# Mutational analysis of a minibinder against a CASTOR ACT domain-containing protein

The target is a CASTOR ACT domain-containing protein.

Target sequence: MTEKIEDVIKTSSILIHPGRYIYLKTTDKNLANHFFVSQDKDETSIVTEEKNLNSVKYSDSVGWFKLIEIKLSVPFLQGFLSRVIKPIADAGFNTLIVSTFSKDYILIKENNIKEVTIILKQMGFKEVIEQ

Starting minibinder: ESRLKRLLKILLKAIIDSIKDFSDDDEEVKALKKIAKKALKVVEKADDDEDDDDLKKKVAKALADVAKLWNSSDPKVKRVKEQLNDIFEYVSN

Modelled complex:
């Protein structure tokens, strides 16, 4: 049975992580201890917290970002990401999205986090936690 | 249109839409509807390039009475009050 997005949101949580994150391109062979590593045929990209930056060599970077974790109560819910992203985009804010098996994450430029947090608080999540 | 004006319009329109079907017999609901609509009118009347601090001050004045409302036991009404107060805190800082 397909659950309604609004019902799942009411039982899901948002966590705004402390610190700030950077998105970088690297040829470093040691890729351990970073939040997110992705690789295609052209490049390796890393999302990592500021404190880990000294441990990696990189050629390009974009930042700084705040990391928003979406703790969805039902995994793989169809249409959930679009339901969260659309209000943010409508307000004029860019997002980068990364996902693990169990969770979705949003990267927001640090100077936009106050506005995006208000948008998230209005969506009806069980809780929105700022760490 | 400034990003602030766009943000405030989106937030206030969503709140007004969420409470439009609540009964006006509840005096707190009536007050919340009035406050939200007043704030939206302030935002809609602002010039597209109005200074952000000036717009924030006008919206803060329109929302100031939210803090004086009674605490409703209805969770839906309480959520709307919290949403308006979140906007008030944002524009006040």
């Amino acid at each position: 049975m397909t659950e309604k997005i609004e019902d799942v949101i009411k039982t899901s949580s948002i966590l705004i992580h402390p610190g700030r994150y950077i998105y970088l391109k690297t040829t470093d062979k040691n890729l351990a201890n970073h939040f997110f590593v992705s690789q295609d045929k052209d490049e390796t990209s890393i999302v990592t917290e500021e404190k880990n930056l000294n441990s990696v060599k990189y050629s390009d970077s974009v930042g700084w970002f705040k990391l928003i974790e979406i703790k969805l109560s039902v995994p793989f819910l169809q249409g959930f990401l679009s339901r969260v992203i659309k209000p943010i985009a409508d307000a004029g804010f860019n997002t980068l999205i990364v996902s693990t098996f169990s969770k979705d994450y949003i990267l927001i430029k640090e100077n936009n986090i106050k506005e995006v947090t208000i948008i998230l608080k209005q969506m009806g999540f069980k809780e929105v936690i700022e760490q | 249109e400034s990003r602030l004006k766009r943000l405030l319009k989106i937030l206030l329109k969503a709140i007004i839409d969420s409470i439009k079907d609540f009964s006006d017999d509840d005096e707190e609901v009536k007050a919340l509807k009035k406050i939200a609509k007043k704030a939206l009118k302030v935002v809609e009347k602002a010039d597209d390039d109005e200074d952000d601090d000036d717009l924030k001050k006008k919206v803060a004045k329109a929302l100031a009475d939210v803090a004086k409302l009674w605490n409703s036991s209805d969770p839906k009404v309480k959520r709307v009050k919290e949403q308006l107060n979140d906007i008030f805190e944002y524009v006040s800082n």

All structures here are computed rather than measured, and every verdict on binding is a prediction drawn from a modelled interface.

## 1. Candidate I10→V

In the starting design, the first template, I10 of binder helix 1 rests against target D90 and A91. Shortening it to valine is predicted to be beneficial, and this candidate becomes the template. V10 keeps those contacts and adds target P87, while binder R79 gains a hydrogen bond to the backbone of target K121. The smaller side chain may let the helices settle together more closely.

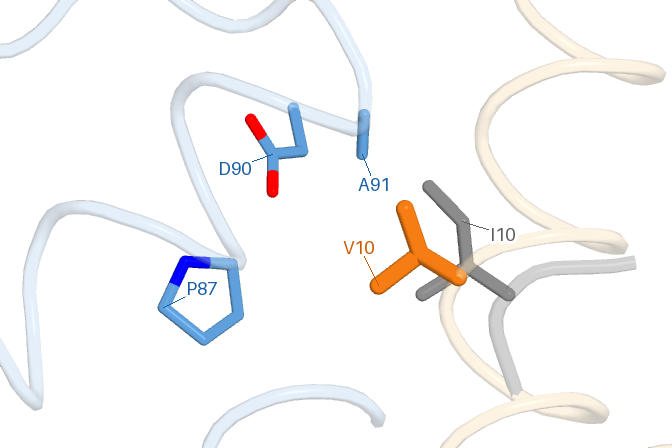
I10→V beside target P87, D90 and A91, with the old side chain gray, the new one orange and target residues blue. These views use one predicted model apiece and draw its polar contacts as dashes; the description keeps to bonds found in a majority of the models.

## 2. Candidate R79→K

Binder R79, in helix 4, hydrogen-bonds to the backbone of target K121. Lysine is predicted to be neutral, so the template stands. K79 only grazes target G124, and binder L11 loses a backbone hydrogen bond to target Q122. Neither lost bond appears essential.

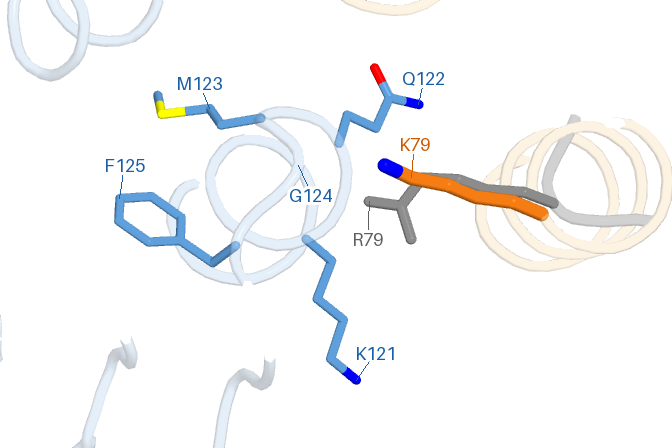
R79→K beside target residues K121 to F125.

## 3. Candidate L11→Q + Y90→A

Binder L11, in helix 1, lies against target I118, I119 and Q122. Binder Y90, in helix 4, contacts target K114, E115 and I118 and hydrogen-bonds to E115. The pair is predicted to be strongly deleterious and is discarded. No reliable binding mode emerges. Both mutations withdraw nonpolar surface from around I118, a plausible cause, but their effects cannot be separated.

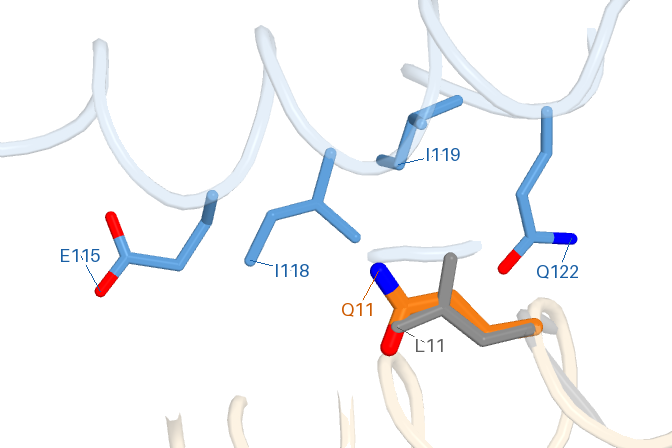
L11→Q, overlaid on the template's pose, with target E115, I118, I119 and Q122.

## 4. Candidate Y90→F

This mutation removes only the hydroxyl of binder Y90, which bonds to target E115 while the ring covers I118. The prediction is deleterious, leaving the template unchanged. F90 still meets E115 and I118, but the hydrogen bond and the K114 contact disappear. The hydroxyl probably helps anchor the ring beside the target's carboxylate.

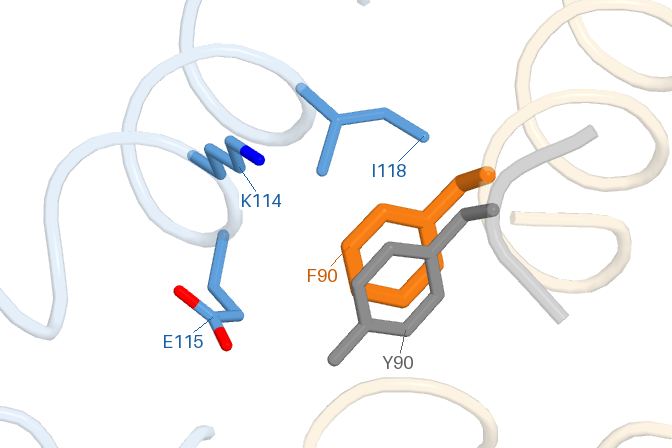
Y90→F with target K114, E115 and I118.

## 5. Candidate R3→A

Near the start of helix 1, binder R3 lies along the target's G92–F93 loop and hydrogen-bonds to the G92 backbone. Truncation to alanine is predicted to be deleterious and is not retained. A3 makes no lasting contact, and binder R6 loses its bond to the backbone of target D90. Reaching this loop seems to require a long side chain.

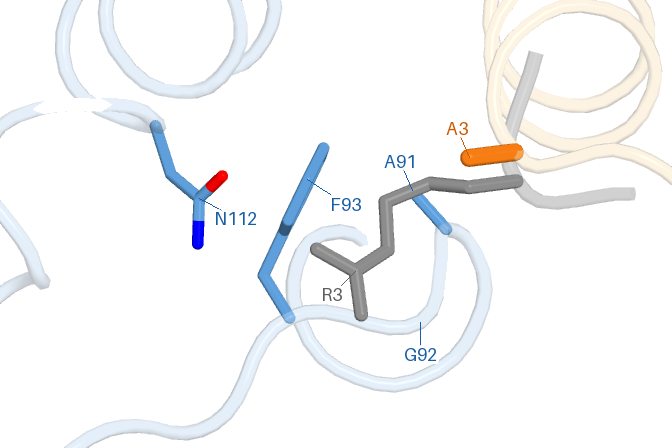
R3→A with target A91, G92, F93 and N112.

## 6. Candidate L7→E

Binder L7, in helix 1, sits among target A91, E115 and I119. Glutamate here is predicted to be strongly deleterious, and the template is kept. The model cannot place this binder with confidence. A carboxylate would probably be costly to bury against alanine and isoleucine, and would also be repelled by E115.

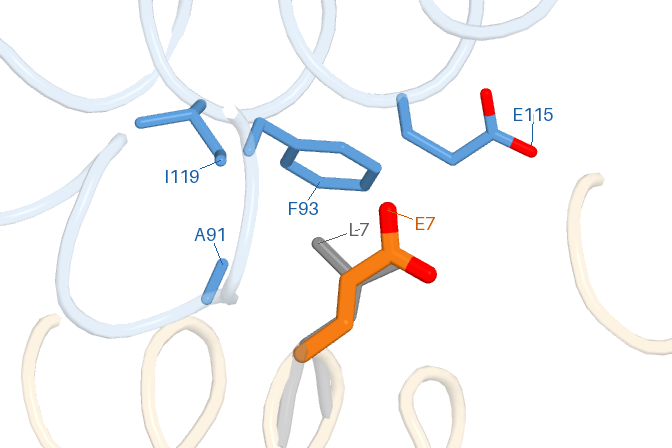
L7→E, overlaid on the template's pose, with target A91, F93, E115 and I119.

## 7. Candidate R3→N

Asparagine replaces binder R3, which touches target G92 and F93 and bonds to the G92 backbone. The candidate is set aside as deleterious in the prediction. N3 only brushes target A91 and G92, while binder R6 and R79 lose their bonds to the backbones of target D90 and K121, respectively. Asparagine can donate hydrogen bonds but apparently lacks the reach.

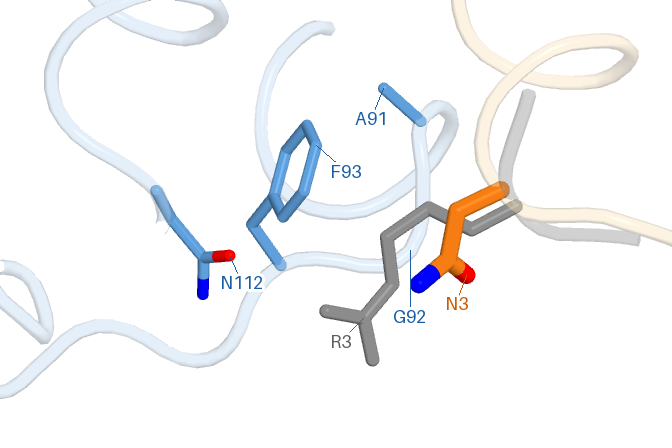
R3→N with target A91, G92, F93 and N112.

## 8. Candidate Y90→L

Leucine takes the place of binder Y90, whose side chain spans target K114, E115 and I118. A strongly deleterious effect is predicted, and the mutation is dropped. L90 touches only I118. The loss exceeds that with phenylalanine, suggesting that the broad ring contributes something a branched aliphatic group does not.

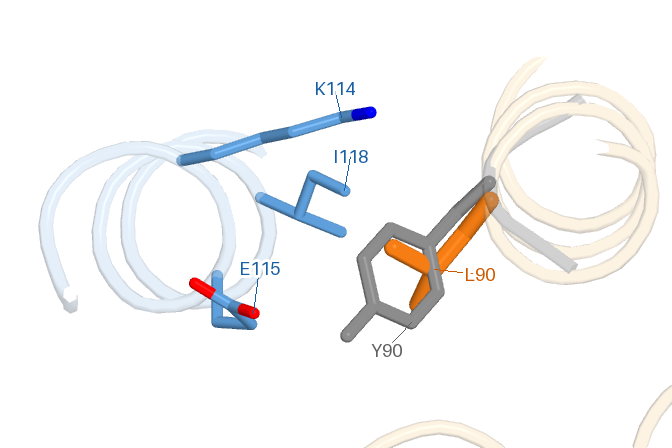
Y90→L with target K114, E115 and I118.

## 9. Candidate L11→Y

Binder L11 nestles against target I118, I119 and Q122. Enlarging it to tyrosine is predicted to be deleterious, so leucine stays. Y11 preserves those contacts and adds a hydrogen bond to the backbone of target E115, although binder R79 loses its bond to target K121. The contacts do not clearly explain the result; the ring may be an awkward fit.

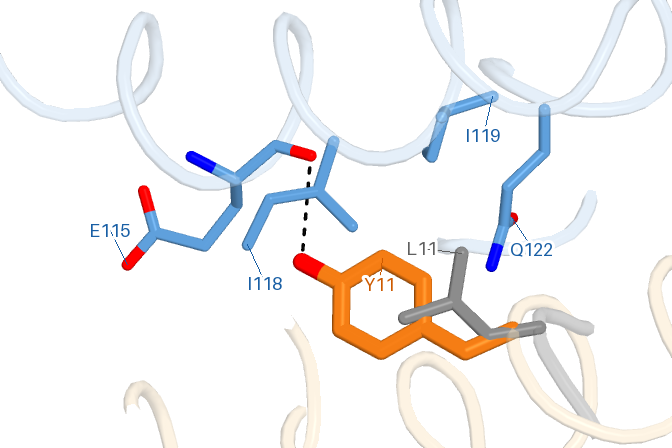
L11→Y with target E115, I118, I119 and Q122.

## 10. Candidate R6→Y + L7→F

In helix 1, binder R6 hydrogen-bonds to the backbones of target A89 and D90 and leans on A91. Its neighbour L7 contacts target A91, E115 and I119. Together the mutations are predicted to be deleterious, and the template is unchanged. Y6 keeps the bond to D90 but not to A89, F7 trades A91 for F93, and binder V10 loses touch with target P87 and D90. This candidate alone cannot show which mutation is responsible.

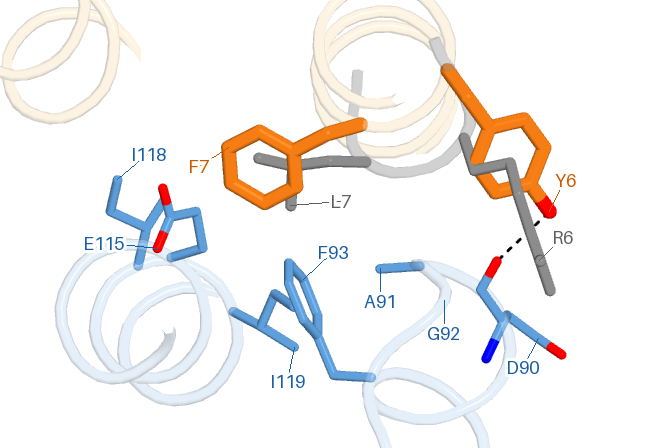
R6→Y + L7→F with target D90 to F93, E115, I118 and I119.

## 11. Candidate L7→F

Binder L7, between target A91, E115 and I119, now changes to phenylalanine with R6 intact. This is predicted to be strongly beneficial, giving a new template that carries V10 and F7. The ring contacts target F93, E115, I118 and I119, and likely fills the largely nonpolar space between loop and helix better than leucine. The comparison implicates R6→Y in the preceding loss.

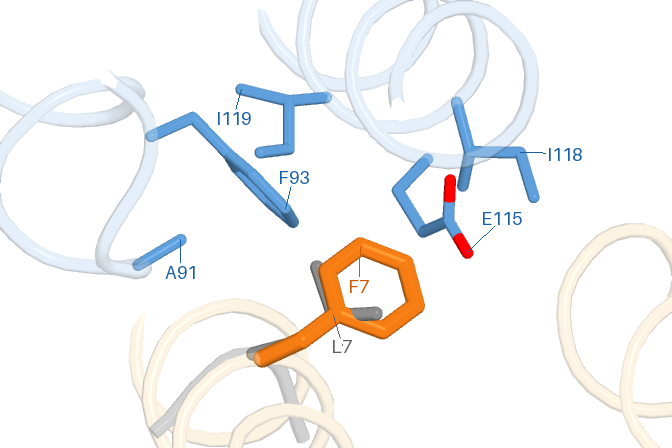
L7→F with target A91, F93, E115, I118 and I119.

## 12. Candidate R3→N

In the template containing F7, binder R3 still lies on target G92 and F93 and bonds to the G92 backbone. Asparagine is again predicted to be deleterious and is not adopted. N3 makes only glancing contact with target A91. The neighbouring phenylalanine does not appear to replace the arginine's hold on the loop.

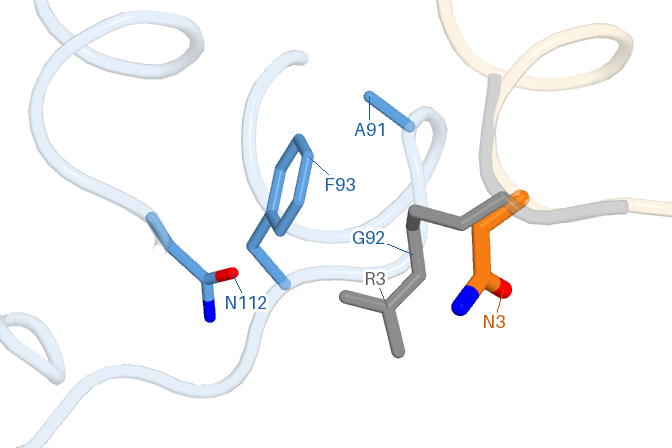
R3→N in the F7 template, with target A91, G92, F93 and N112.

## 13. Candidate R6→V

Binder R6 bonds to the backbones of target A89 and D90 and touches A91 and G92. The prediction for valine is strongly deleterious, so arginine remains. Only the A91 contact survives. Arginine probably caps the exposed carbonyls at the end of this target helix, which valine cannot do and tyrosine did only in part.

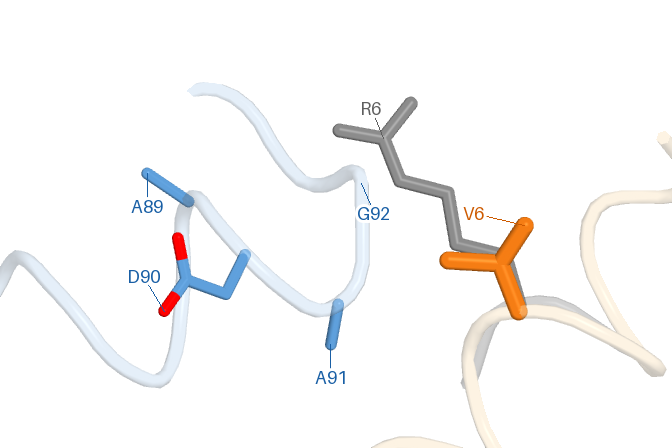
R6→V with target A89, D90, A91 and G92.

## 14. Candidate Q83→D + Y90→D

In helix 4, binder Q83 touches target Q122 and bonds to its backbone, while binder Y90 bonds to target E115 and covers I118. The double mutation is predicted to be deleterious and is discarded. Both hydrogen bonds vanish, although the aspartates still touch Q122 and I118, respectively. Binder D90 brings a negative charge close to target E115. Repulsion may contribute, but neither mutation is isolated, and the contacts do not explain why the loss is milder than with Y90→L in the earlier template.

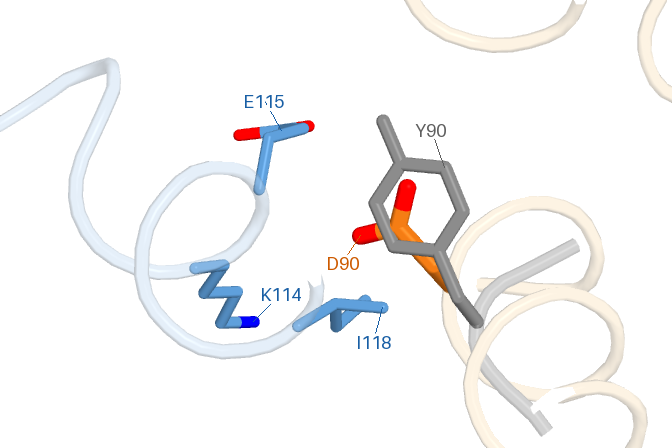
Y90→D with target K114, E115 and I118.

## 15. Candidate L11→M + A14→M

Binder L11 contacts target I118 and Q122, and A14, a turn further along helix 1, just reaches Q122. Two methionines are predicted to be strongly deleterious, and neither is carried forward. M11 adds target I119 and M14 lies on target P87 and Q122, while binder R6 loses target G92. The added contacts do not account for the loss, though crowding by either flexible side chain is possible.

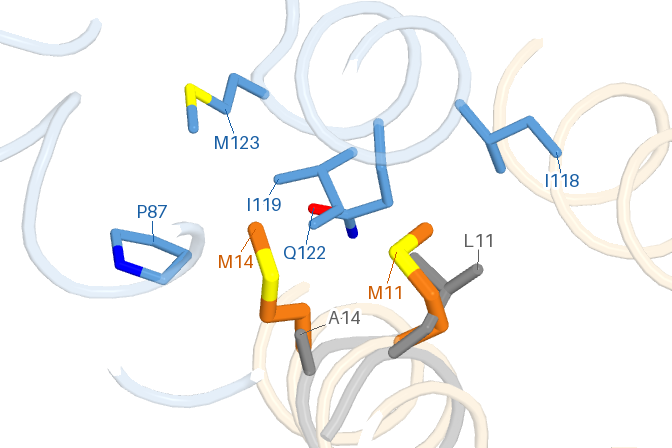
L11→M + A14→M with target P87, I118, I119, Q122 and M123.

## 16. Candidate Q83→L + I87→V

Binder Q83 touches target Q122 and bonds to its backbone, whereas I87, also in helix 4, has no persistent target contact. The combination is predicted to be beneficial and becomes the template. L83 gives up the hydrogen bond but lies against target K121 and Q122, and V87 grazes target I118. Binder D86 gains a salt bridge with K121. Leucine may suit the aliphatic stems of these polar target residues, or valine may ease helix packing; the credit cannot be divided.

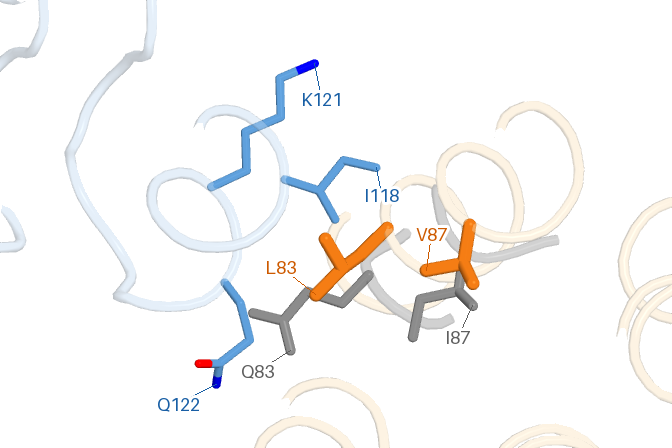
Q83→L + I87→V with target I118, K121 and Q122.

## What the target asks of a binder

The best design carries L7→F + I10→V + Q83→L + I87→V. It has a confidently modelled interface and is predicted to bind far better than the starting design.

Final minibinder: ESRLKRFLKVLLKAIIDSIKDFSDDDEEVKALKKIAKKALKVVEKADDDEDDDDLKKKVAKALADVAKLWNSSDPKVKRVKELLNDVFEYVSN

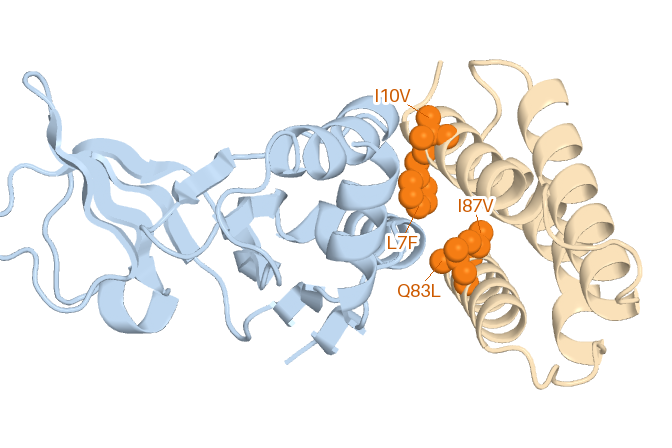
The final complex, with the target pale blue, the binder pale orange and side chains that differ from the start as orange spheres.

In helix 1, the predictions favor a nonpolar centre: phenylalanine at binder position 7 between target F93 and I119, compact valine at 10 against target D90 and A91, and leucine at 11 on target I118 and Q122. They also favor arginine at 6, bonding to the target's A89 and D90 backbone, and at 3, reaching target F93.

In helix 4, they favor tyrosine at binder position 90, with its ring on target I118 and its hydroxyl toward E115. Leucine at 83 and valine at 87 are supported only as a pair, accompanied by the salt bridge from binder D86 to target K121. Position 79 tolerates arginine or lysine.

The predictions argue against acidic side chains near target E115, especially at binder position 7, against short residues at 3 and 6, and against losing the ring or hydroxyl at 90. Extra bulk around positions 11 and 14 is also disfavored, even where it adds contacts.